Scientist: How does a nanobody cover oily side chains without stranding the charges beside them? This site on an Acinetobacter NIPSNAP family protein mixes both, across helices, loops and strands.

The target sequence is: MIYQLRIYTLKSKEAAQTYLKIWEKHVESLSKFNIKTHAVYLDQATECQVIALVSYEDRSDPNEVTKQYMNSSEFHKDMKGFDFSNFINVEEKILIESSFKLSN

The starting nanobody is: EVQLVESGGGLVQAGGSLRLSCAASGFTLDNNLKYWYRQAPGKEREWVAAIVDDTYPEYADSVKGRFTISRDNSKNTVYLQMNSLKPEDTAVYYCNVVKILPGLKFEEYWGQGTQVTVSS

Predicted complex (target, then binder):
């Protein structure tokens, strides 16, 4: 799988809390585009960053798949009423998974 | 340079209709997120409608069934057909386009707004 870390910086704690709630919907809608969500967090220090770990299928182009998703009705339904101006910045990193397994 | 220009606003009696237009220049509207927003005096800007492709427009609950968003790619224009207008629809209406870029980046473009006034 191709893993991606996403960091969304929002203009306020309220915007970040709203976007965190939207991610409950994104988990399902992303899966329809073969994007799996592994974790979603809120930054503790400022509470203005939503942080998500997702993955794509091995032969995917993450930019193309994400463009298809963001142009979809599923994405628009999730984002209903949420203004894009709430986003200050979005950062991402494509990741290589380590070879070792985590233990209990 | 990218420009969005709204038109079609004006004064109308309650129950009337208006059609707003948002003409884009400097880029094509295809594959971009297209929105209408409105802002009444003393209130926060409110999302009204969204369209991406021809396949699934979305509406705020307050306008659903009365407003229709559409596009004409040959004219590079987004429309908002507003029917059964009410005094509470009085606002400045803004066109907003979001262009999706690689790496989860995006660019936002706004028009200048067009005034809609609905008299009782």
């Amino acid at each position: 799988m191709i893993y991606q870390l996403r960091i969304y910086t929002l203009k306020s704690k309220e915007a970040a809390q709203t976007y965190l709630k939207i991610w409950e919907k994104h988990v399902e809608s992303l899966s329809k585009f073969n994007i799996k969500t592994h974790a979603v967090y809120l930054d503790q220090a400022t509470e203005c960053q939503v942080i998500a770990l997702v993955s794509y299928e091995d032969r995917s182009d993450p930019n193309e798949v994400t463009k298809q998703y963001m142009n979809s009705s599923e994405f628009h339904k999730d984002m209903k009423g949420f203004d894009f101006s709430n986003f200050i910045n979005v950062e991402e990193k494509i990741l290589i998974e380590s070879s070792f397994k985590l233990s209990n | 340079e990218v420009q969005l220009v709204e038109s079609g606003g004006g004064l109308v009696q309650a129950g009337g209709s208006l059609r707003l237009s948002c003409a884009a220049s400097g880029f094509t509207l295809d594959n971009n997120l297209k929105y209408w927003y409105r802002q009444a005096p003393g209130k926060e800007r409110e999302w009204v409608a969204a369209i991406v492709d021809d396949t699934y427009p979305e509406y705020a609950d307050s306008v659903k069934g009365r407003f229709t968003i559409s596009r004409d790619n040959s004219k590079n224009t987004v429309y908002l057909q507003m029917n059964s207008l009410k005094p509470e629809d009085t606002a400045v209406y803004y066109c907003n386009v979001v262009k999706i870029l690689p790496g989860l980046k995006f660019e936002e473009y706004w028009g200048q707004g067009t005034q809609v006034t609905v008299s009782s």

Colleague: Every structure and outcome here is computed, and nothing is measured. Numbering runs sequentially along each chain, with no antibody scheme, and all substitutions are in the binder.

Scientist: Take D53T+L104F+K105I. Asp53 in CDR2 has no steady contact. In CDR3, Leu104 rests on target Arg6, Thr66, Val90 and Glu92, and Lys105 hydrogen-bonds to the Val90 backbone. Is this an upgrade?

Colleague: No, it's a large predicted downgrade. The mutant has no reliable placement on the target, so the contacts can't explain why.

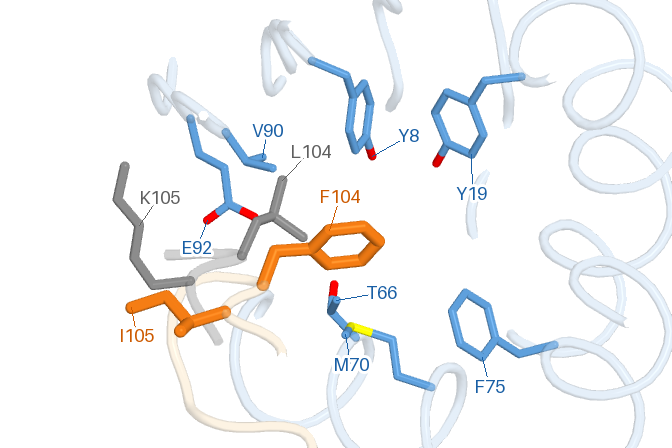
L104F+K105I near target Thr66, Val90 and Glu92, with old side chains gray, new ones orange and target residues blue. Only one of the repeated predictions is pictured each time, with dashes for its possible hydrogen bonds; the description keeps to bonds found in a majority of the models.

Scientist: Phe106 in CDR3 lies against target Phe84 and Phe87. What's your verdict on F106L?

Colleague: A major predicted hindrance, again without a trustworthy binding mode. Leucine is hydrophobic too, but probably can't replace a broad ring among aromatic neighbors.

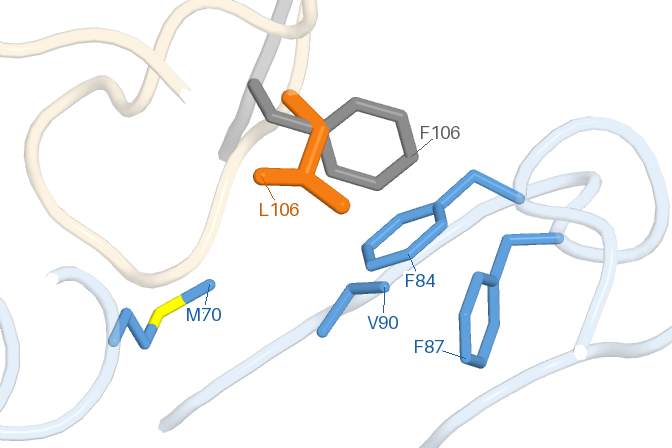
F106L beside target Phe84, Phe87 and Val90.

Scientist: Does L104P+K105F favor binding? It replaces the leucine and lysine that meet the target around Val90.

Colleague: It's predicted to disfavor it strongly. No convincing complex emerges, and I can't separate the two substitutions.

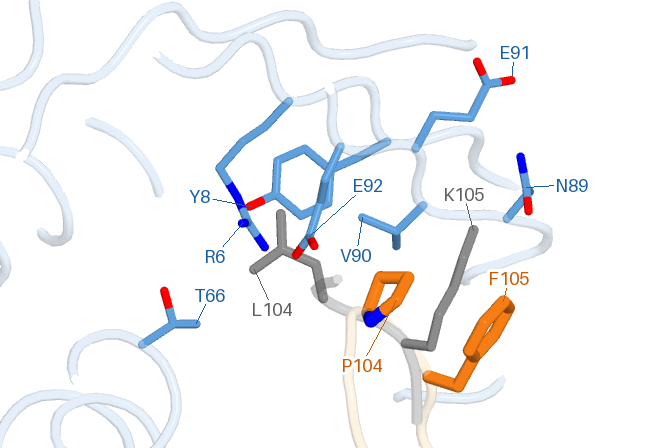
L104P+K105F near target Arg6, Val90 and Glu92.

Scientist: N32L+K105I changes CDR1's Asn32, which grazes target Asn71, and the lysine bonded to target Val90. Does it improve on the current lead?

Colleague: No, predicted binding is far worse, with no dependable placement. Losing Lys105 is a recurring suspect, since a hydrocarbon side chain can't donate a hydrogen bond, but other substitutions always accompany it.

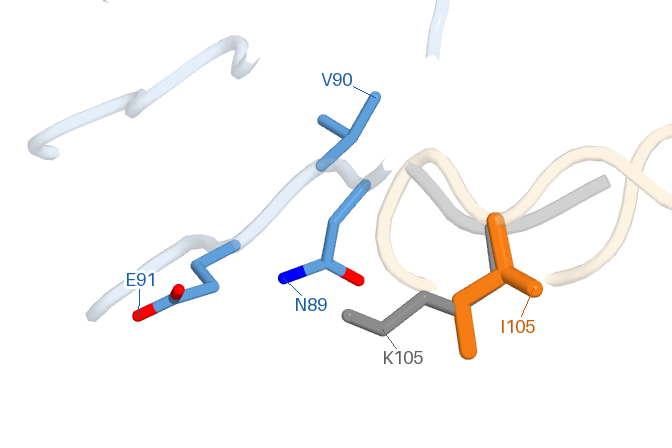
K105I beside target Asn89, Val90 and Glu91.

Scientist: In CDR3, Glu107 has no stable partner, while Glu108 touches target Phe84 and sits near the like charge of Asp83. Is E107N+E108N a help or a hindrance?

Colleague: Neither, really, in the prediction, so the starting design stays. Asn107 remains unengaged, Asn108 hydrogen-bonds to target Ser85, and binder Trp110 meets target Asp83. Those sensible-looking changes don't explain the flat result.

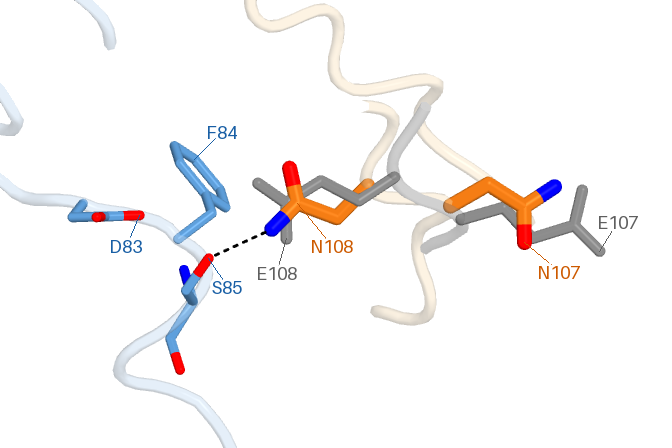
E107N+E108N near target Asp83, Phe84 and Ser85.

Scientist: What does N31G+E108N do for binding? Asn31 in CDR1 only brushes target Asn71, and Glu108 again sits by target Asp83.

Colleague: It's predicted to favor it, and becomes the current lead. The Gly31 backbone hydrogen-bonds to target Asn71, while binder Asn108 and Trp110 bond to target Ser85. Glycine may let CDR1 settle closer as asparagine removes a repulsion, though neither is tested alone.

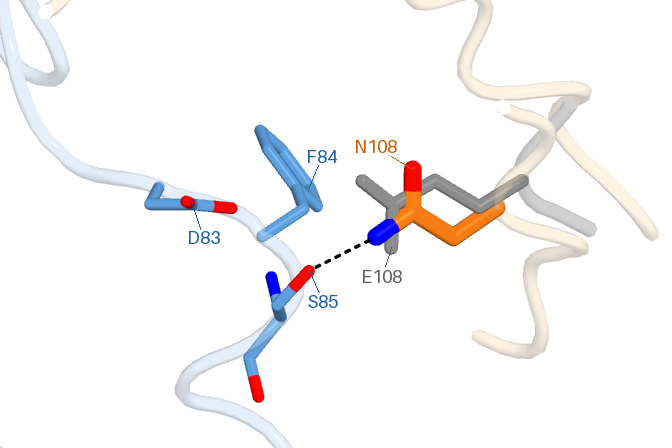
E108N beside target Asp83, Phe84 and Ser85.

Scientist: Is T55G+P102D+L104P an upgrade? Thr55 in CDR2 has no lasting contact, CDR3's Pro102 touches target Asn63, and Leu104 covers target Arg6, Thr66, Val90 and Glu92.

Colleague: Yes, a predicted upgrade, and all three carry forward. Gly55 skims target Ser73, Asp102 keeps Asn63, and Pro104 trades Thr66 for Tyr8. Binder Leu33, Arg45 and Ile100 gain contacts, while Val52 and Tyr56 lose some. Proline may brace the loop against the target's strands, but the credit is shared. Its earlier pairing with K105F evidently wasn't the whole story.

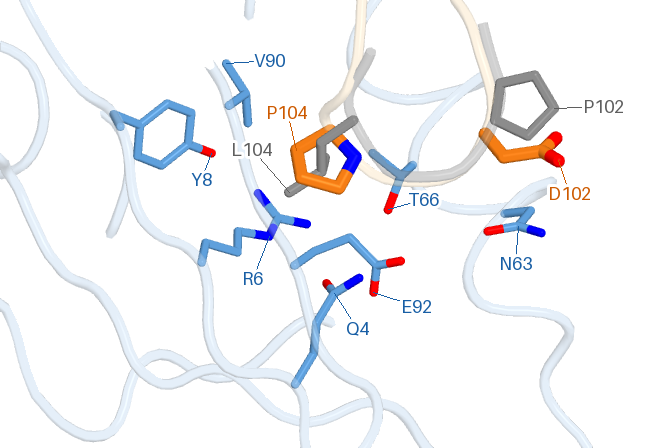
P102D+L104P near target Arg6, Tyr8, Asn63, Val90 and Glu92.

Scientist: Binder Phe106 now nestles against target Phe84, Phe87 and Val90. How do you judge F106Y?

Colleague: A severe hindrance to predicted binding. Tyrosine keeps the same neighbors, so the contacts don't explain it. I suspect its hydroxyl is costly to bury in an oily spot.

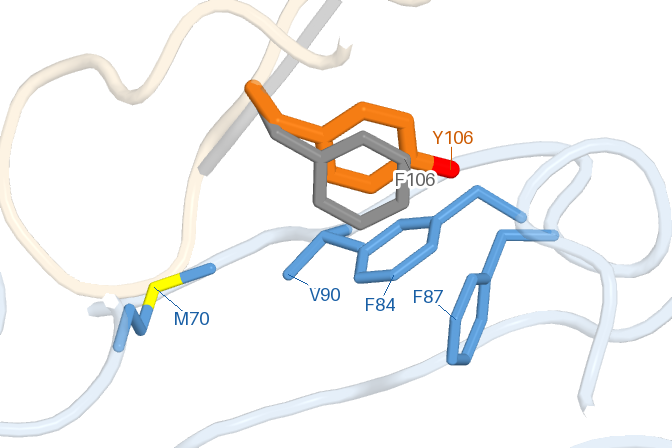
F106Y beside target Phe84, Phe87 and Val90.

Scientist: And does F106L, replacing that same ring in the current lead, favor binding?

Colleague: It heavily disfavors predicted binding. Leucine retains target Phe84 but loses Phe87 and Val90, and binder Tyr37, Arg45 and Glu58 lose contacts too, despite gains at Tyr35 and Asp53. The spot seems to need both phenylalanine's reach and its nonpolar tip.

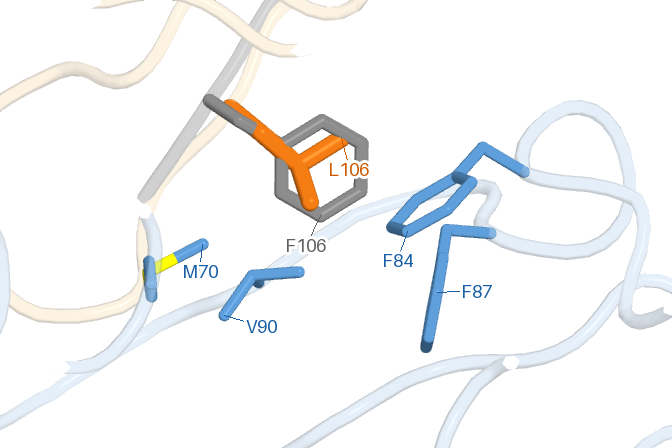
F106L among target Met70, Phe84, Phe87 and Val90.

Scientist: CDR1's Leu33 leans on target Phe75 and Phe84, and Asp53 hardly reaches target Asn71. Does L33P+D53Q beat the current lead?

Colleague: No, it's a predicted downgrade. Gln53 hydrogen-bonds to target Asn71, and Pro33 sits against that residue instead of the phenylalanines. Binder Tyr37, Arg45 and Glu58 also lose contacts. The new bonds, and some extra packing nearby, apparently don't repay those losses.

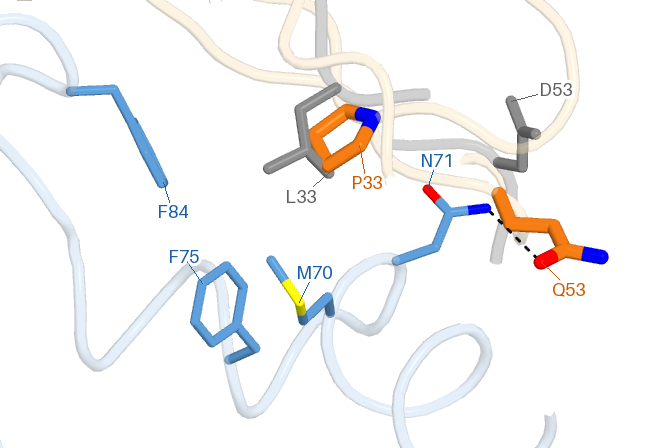
L33P+D53Q near target Asn71, Phe75 and Phe84.

Scientist: What about G103L+K105N? In CDR3, the Gly103 backbone bonds to target Asn63, and Lys105 now just grazes target Val90 and Glu92.

Colleague: A big hindrance, by the prediction. Leu103 keeps the bond and adds packing on target Pro62, Asn63 and Glu92, while Asn105 makes little contact. Binder Phe106 loses target Val90 and Arg45 loses Ser85, so the loop may be displaced.

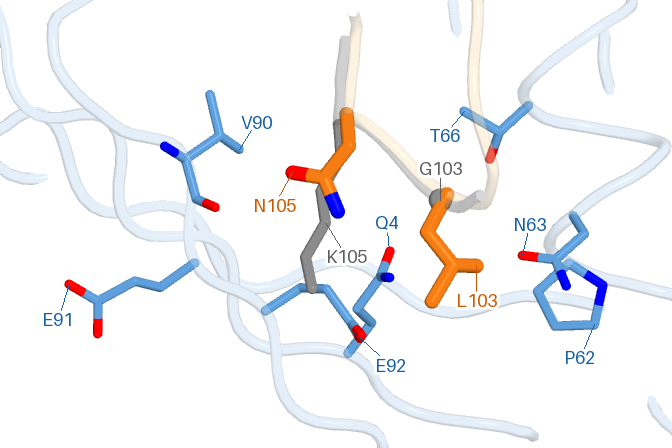
G103L+K105N near target Asn63, Val90 and Glu92.

Scientist: In CDR2, Asp54 skims target Asn71 and Ser73, while Glu58 touches His76 and salt-bridges to Lys80. Does D54A+E58Q favor binding or disfavor it?

Colleague: Neither, the prediction suggests, so the current lead stands. Ala54 loses touch. Gln58 gives up the salt bridge but packs against both target partners and bonds to the His76 backbone, and binder Tyr56 gains contacts. These may offset the lost charge pairing.

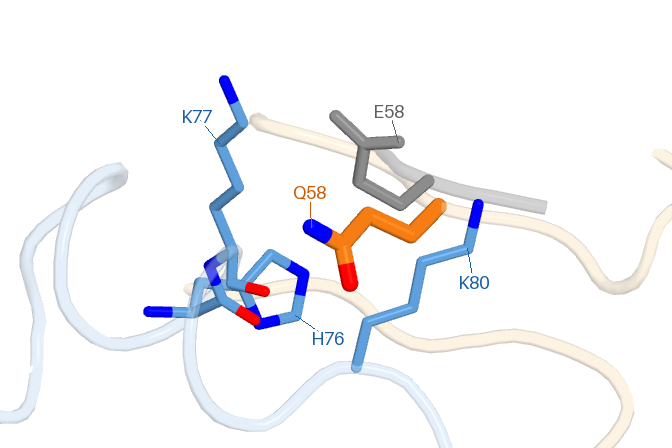
E58Q beside target His76, Lys77 and Lys80.

Scientist: E58D alone shortens the acid that meets target His76 and Lys80. Is that an upgrade?

Colleague: Yes, it's predicted to be, and it becomes the current lead. Asp58 keeps the salt bridge, packs against both residues and hydrogen-bonds to His76. Binder Val52 gains target Ser73, though Leu33 loses Phe75. The shorter side chain probably positions its carboxylate to serve both partners.

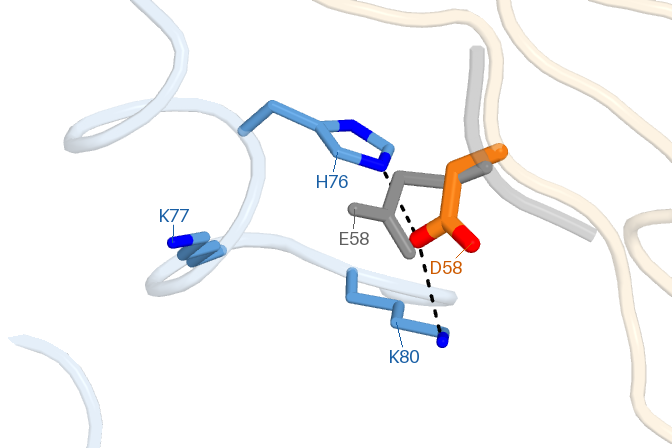
E58D beside target His76, Lys77 and Lys80.

Scientist: Would A50M+G103K help? Ala50 in CDR2 is at the fringe of target His76, and Gly103 has its backbone bond to target Asn63.

Colleague: It's predicted to hinder badly. Met50 packs against His76, and Lys103 keeps the bond while adding a salt bridge to target Glu92. But binder Tyr35, Trp47 and Val52 lose target Phe84, Gly81 and Ser73 respectively. Added bulk may pry the surfaces apart.

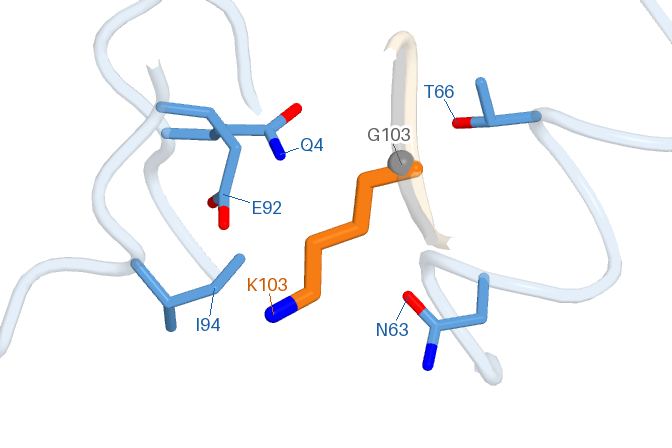
G103K near target Asn63, Glu92 and Ile94.

Scientist: Consider D58G+V98I+I100L. Asp58 holds target His76 and Lys80. In CDR3, Val98 meets target Phe84, and Ile100 meets Lys67 and Met70. Which way does binding go?

Colleague: The prediction disfavors it. Ile98 and Leu100 keep the same partners, whereas Gly58 has none. Losing aspartate is the likeliest cause, despite gains at binder Leu33 and Tyr35, but it isn't isolated.

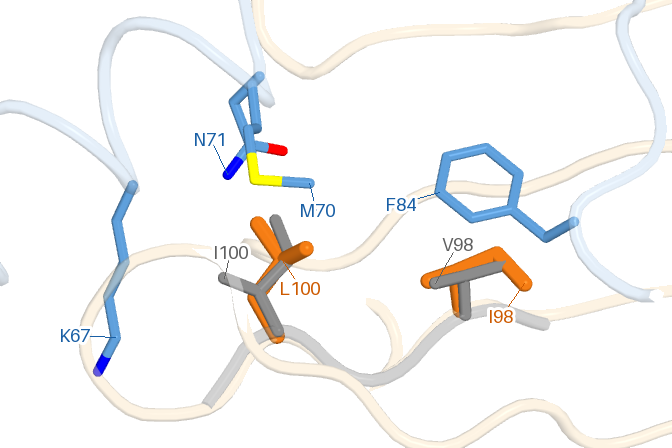
V98I+I100L near target Lys67, Met70 and Phe84.

Scientist: Is L33T+I100N an improvement? Leu33 rests on target Phe84, and Ile100 on target Lys67 and Met70.

Colleague: No, it's a steep predicted downgrade. Thr33 leaves Phe84, and Asn100 keeps Met70 but trades Lys67 for a hydrogen bond to target Asn71. Polar side chains probably cover this greasy patch poorly.

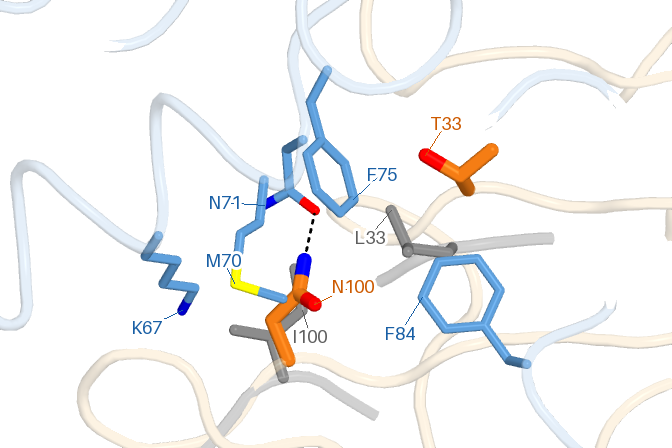
L33T+I100N near target Lys67, Met70, Asn71 and Phe84.

Scientist: Your verdict on D53K+V98F? Asp53 lightly touches target Asn71, and Val98 sits against target Phe84.

Colleague: A large predicted hindrance. Lys53 packs against Asn71, and Phe98 spreads across target Met70, Phe75 and Phe84. Meanwhile binder Leu33 shifts off Phe84, and Tyr37 and Trp47 lose target Asp83 and Gly81. The ring may crowd its neighbors, though lysine could contribute.

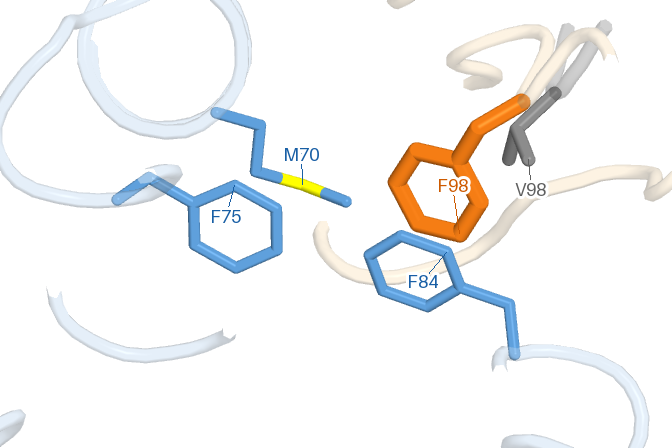
V98F beside target Met70, Phe75 and Phe84.

Scientist: Does Y35N+V52S+D53L favor binding? CDR1's Tyr35 contacts target Phe84, CDR2's Val52 contacts Ser73 and His76, and Asp53 brushes Asn71.

Colleague: It's expected to disfavor it sharply. Asn35 has no steady partner, Ser52 keeps only His76, and Leu53 packs against Asn71. Binder Asp58 also loses His76. Smaller, polar side chains at 35 and 52 plausibly leave the interface underpacked.

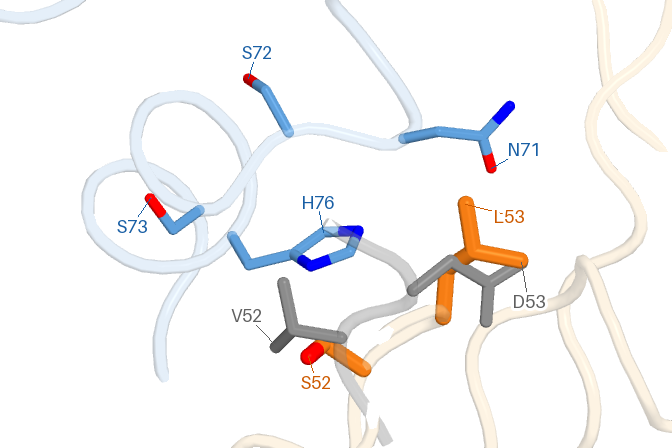
V52S+D53L near target Asn71, Ser73 and His76.

Scientist: Which design comes out best overall?

Colleague: The one carrying N31G+T55G+E58D+P102D+L104P+E108N. Its predicted binding is far better than the starting design's, and its interface is modelled with confidence.

Its sequence is: EVQLVESGGGLVQAGGSLRLSCAASGFTLDGNLKYWYRQAPGKEREWVAAIVDDGYPDYADSVKGRFTISRDNSKNTVYLQMNSLKPEDTAVYYCNVVKILDGPKFENYWGQGTQVTVSS

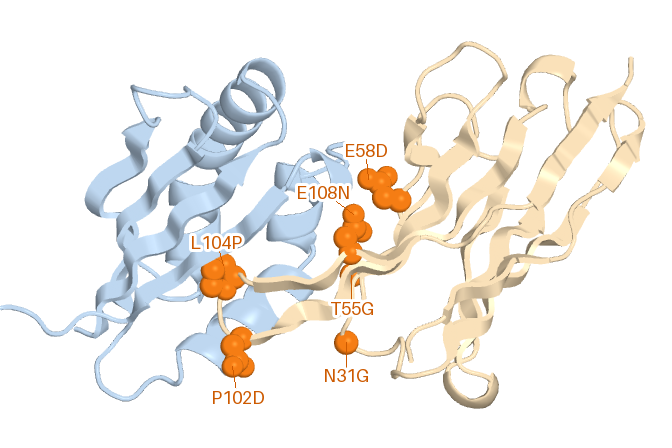
The final complex, with the target pale blue, the binder pale orange and side chains that differ from the start as orange spheres.

Scientist: So what does this target want from a binder?

Colleague: The predictions favor a snug hydrophobic center. Binder Phe106 fits target Phe84, Phe87 and Val90, where neither leucine nor tyrosine substitutes well. Binder Leu33, Tyr35 and Val98 also surround Phe84, and aliphatic Ile100 covers target Met70 and Lys67.

Around that center, they favor a short acid at binder position 58 for target His76 and Lys80. Framework Tyr37, Arg45, Trp47 and Trp110 hold the target stretch from Lys80 to Ser85, with Arg45 salt-bridging to Asp83. On evidence from combined substitutions, they also favor Gly31 by target Asn71, neutral Asn108 by Ser85, and Pro104 against the strands, along with Gly55 and Asp102.

They discourage polar replacements in the center, extra bulk at binder positions 50, 98 and 103, and replacing Asp53 or Lys105, although those warnings mostly rest on combinations too. A new hydrogen bond or salt bridge seems a poor trade when existing packing is lost.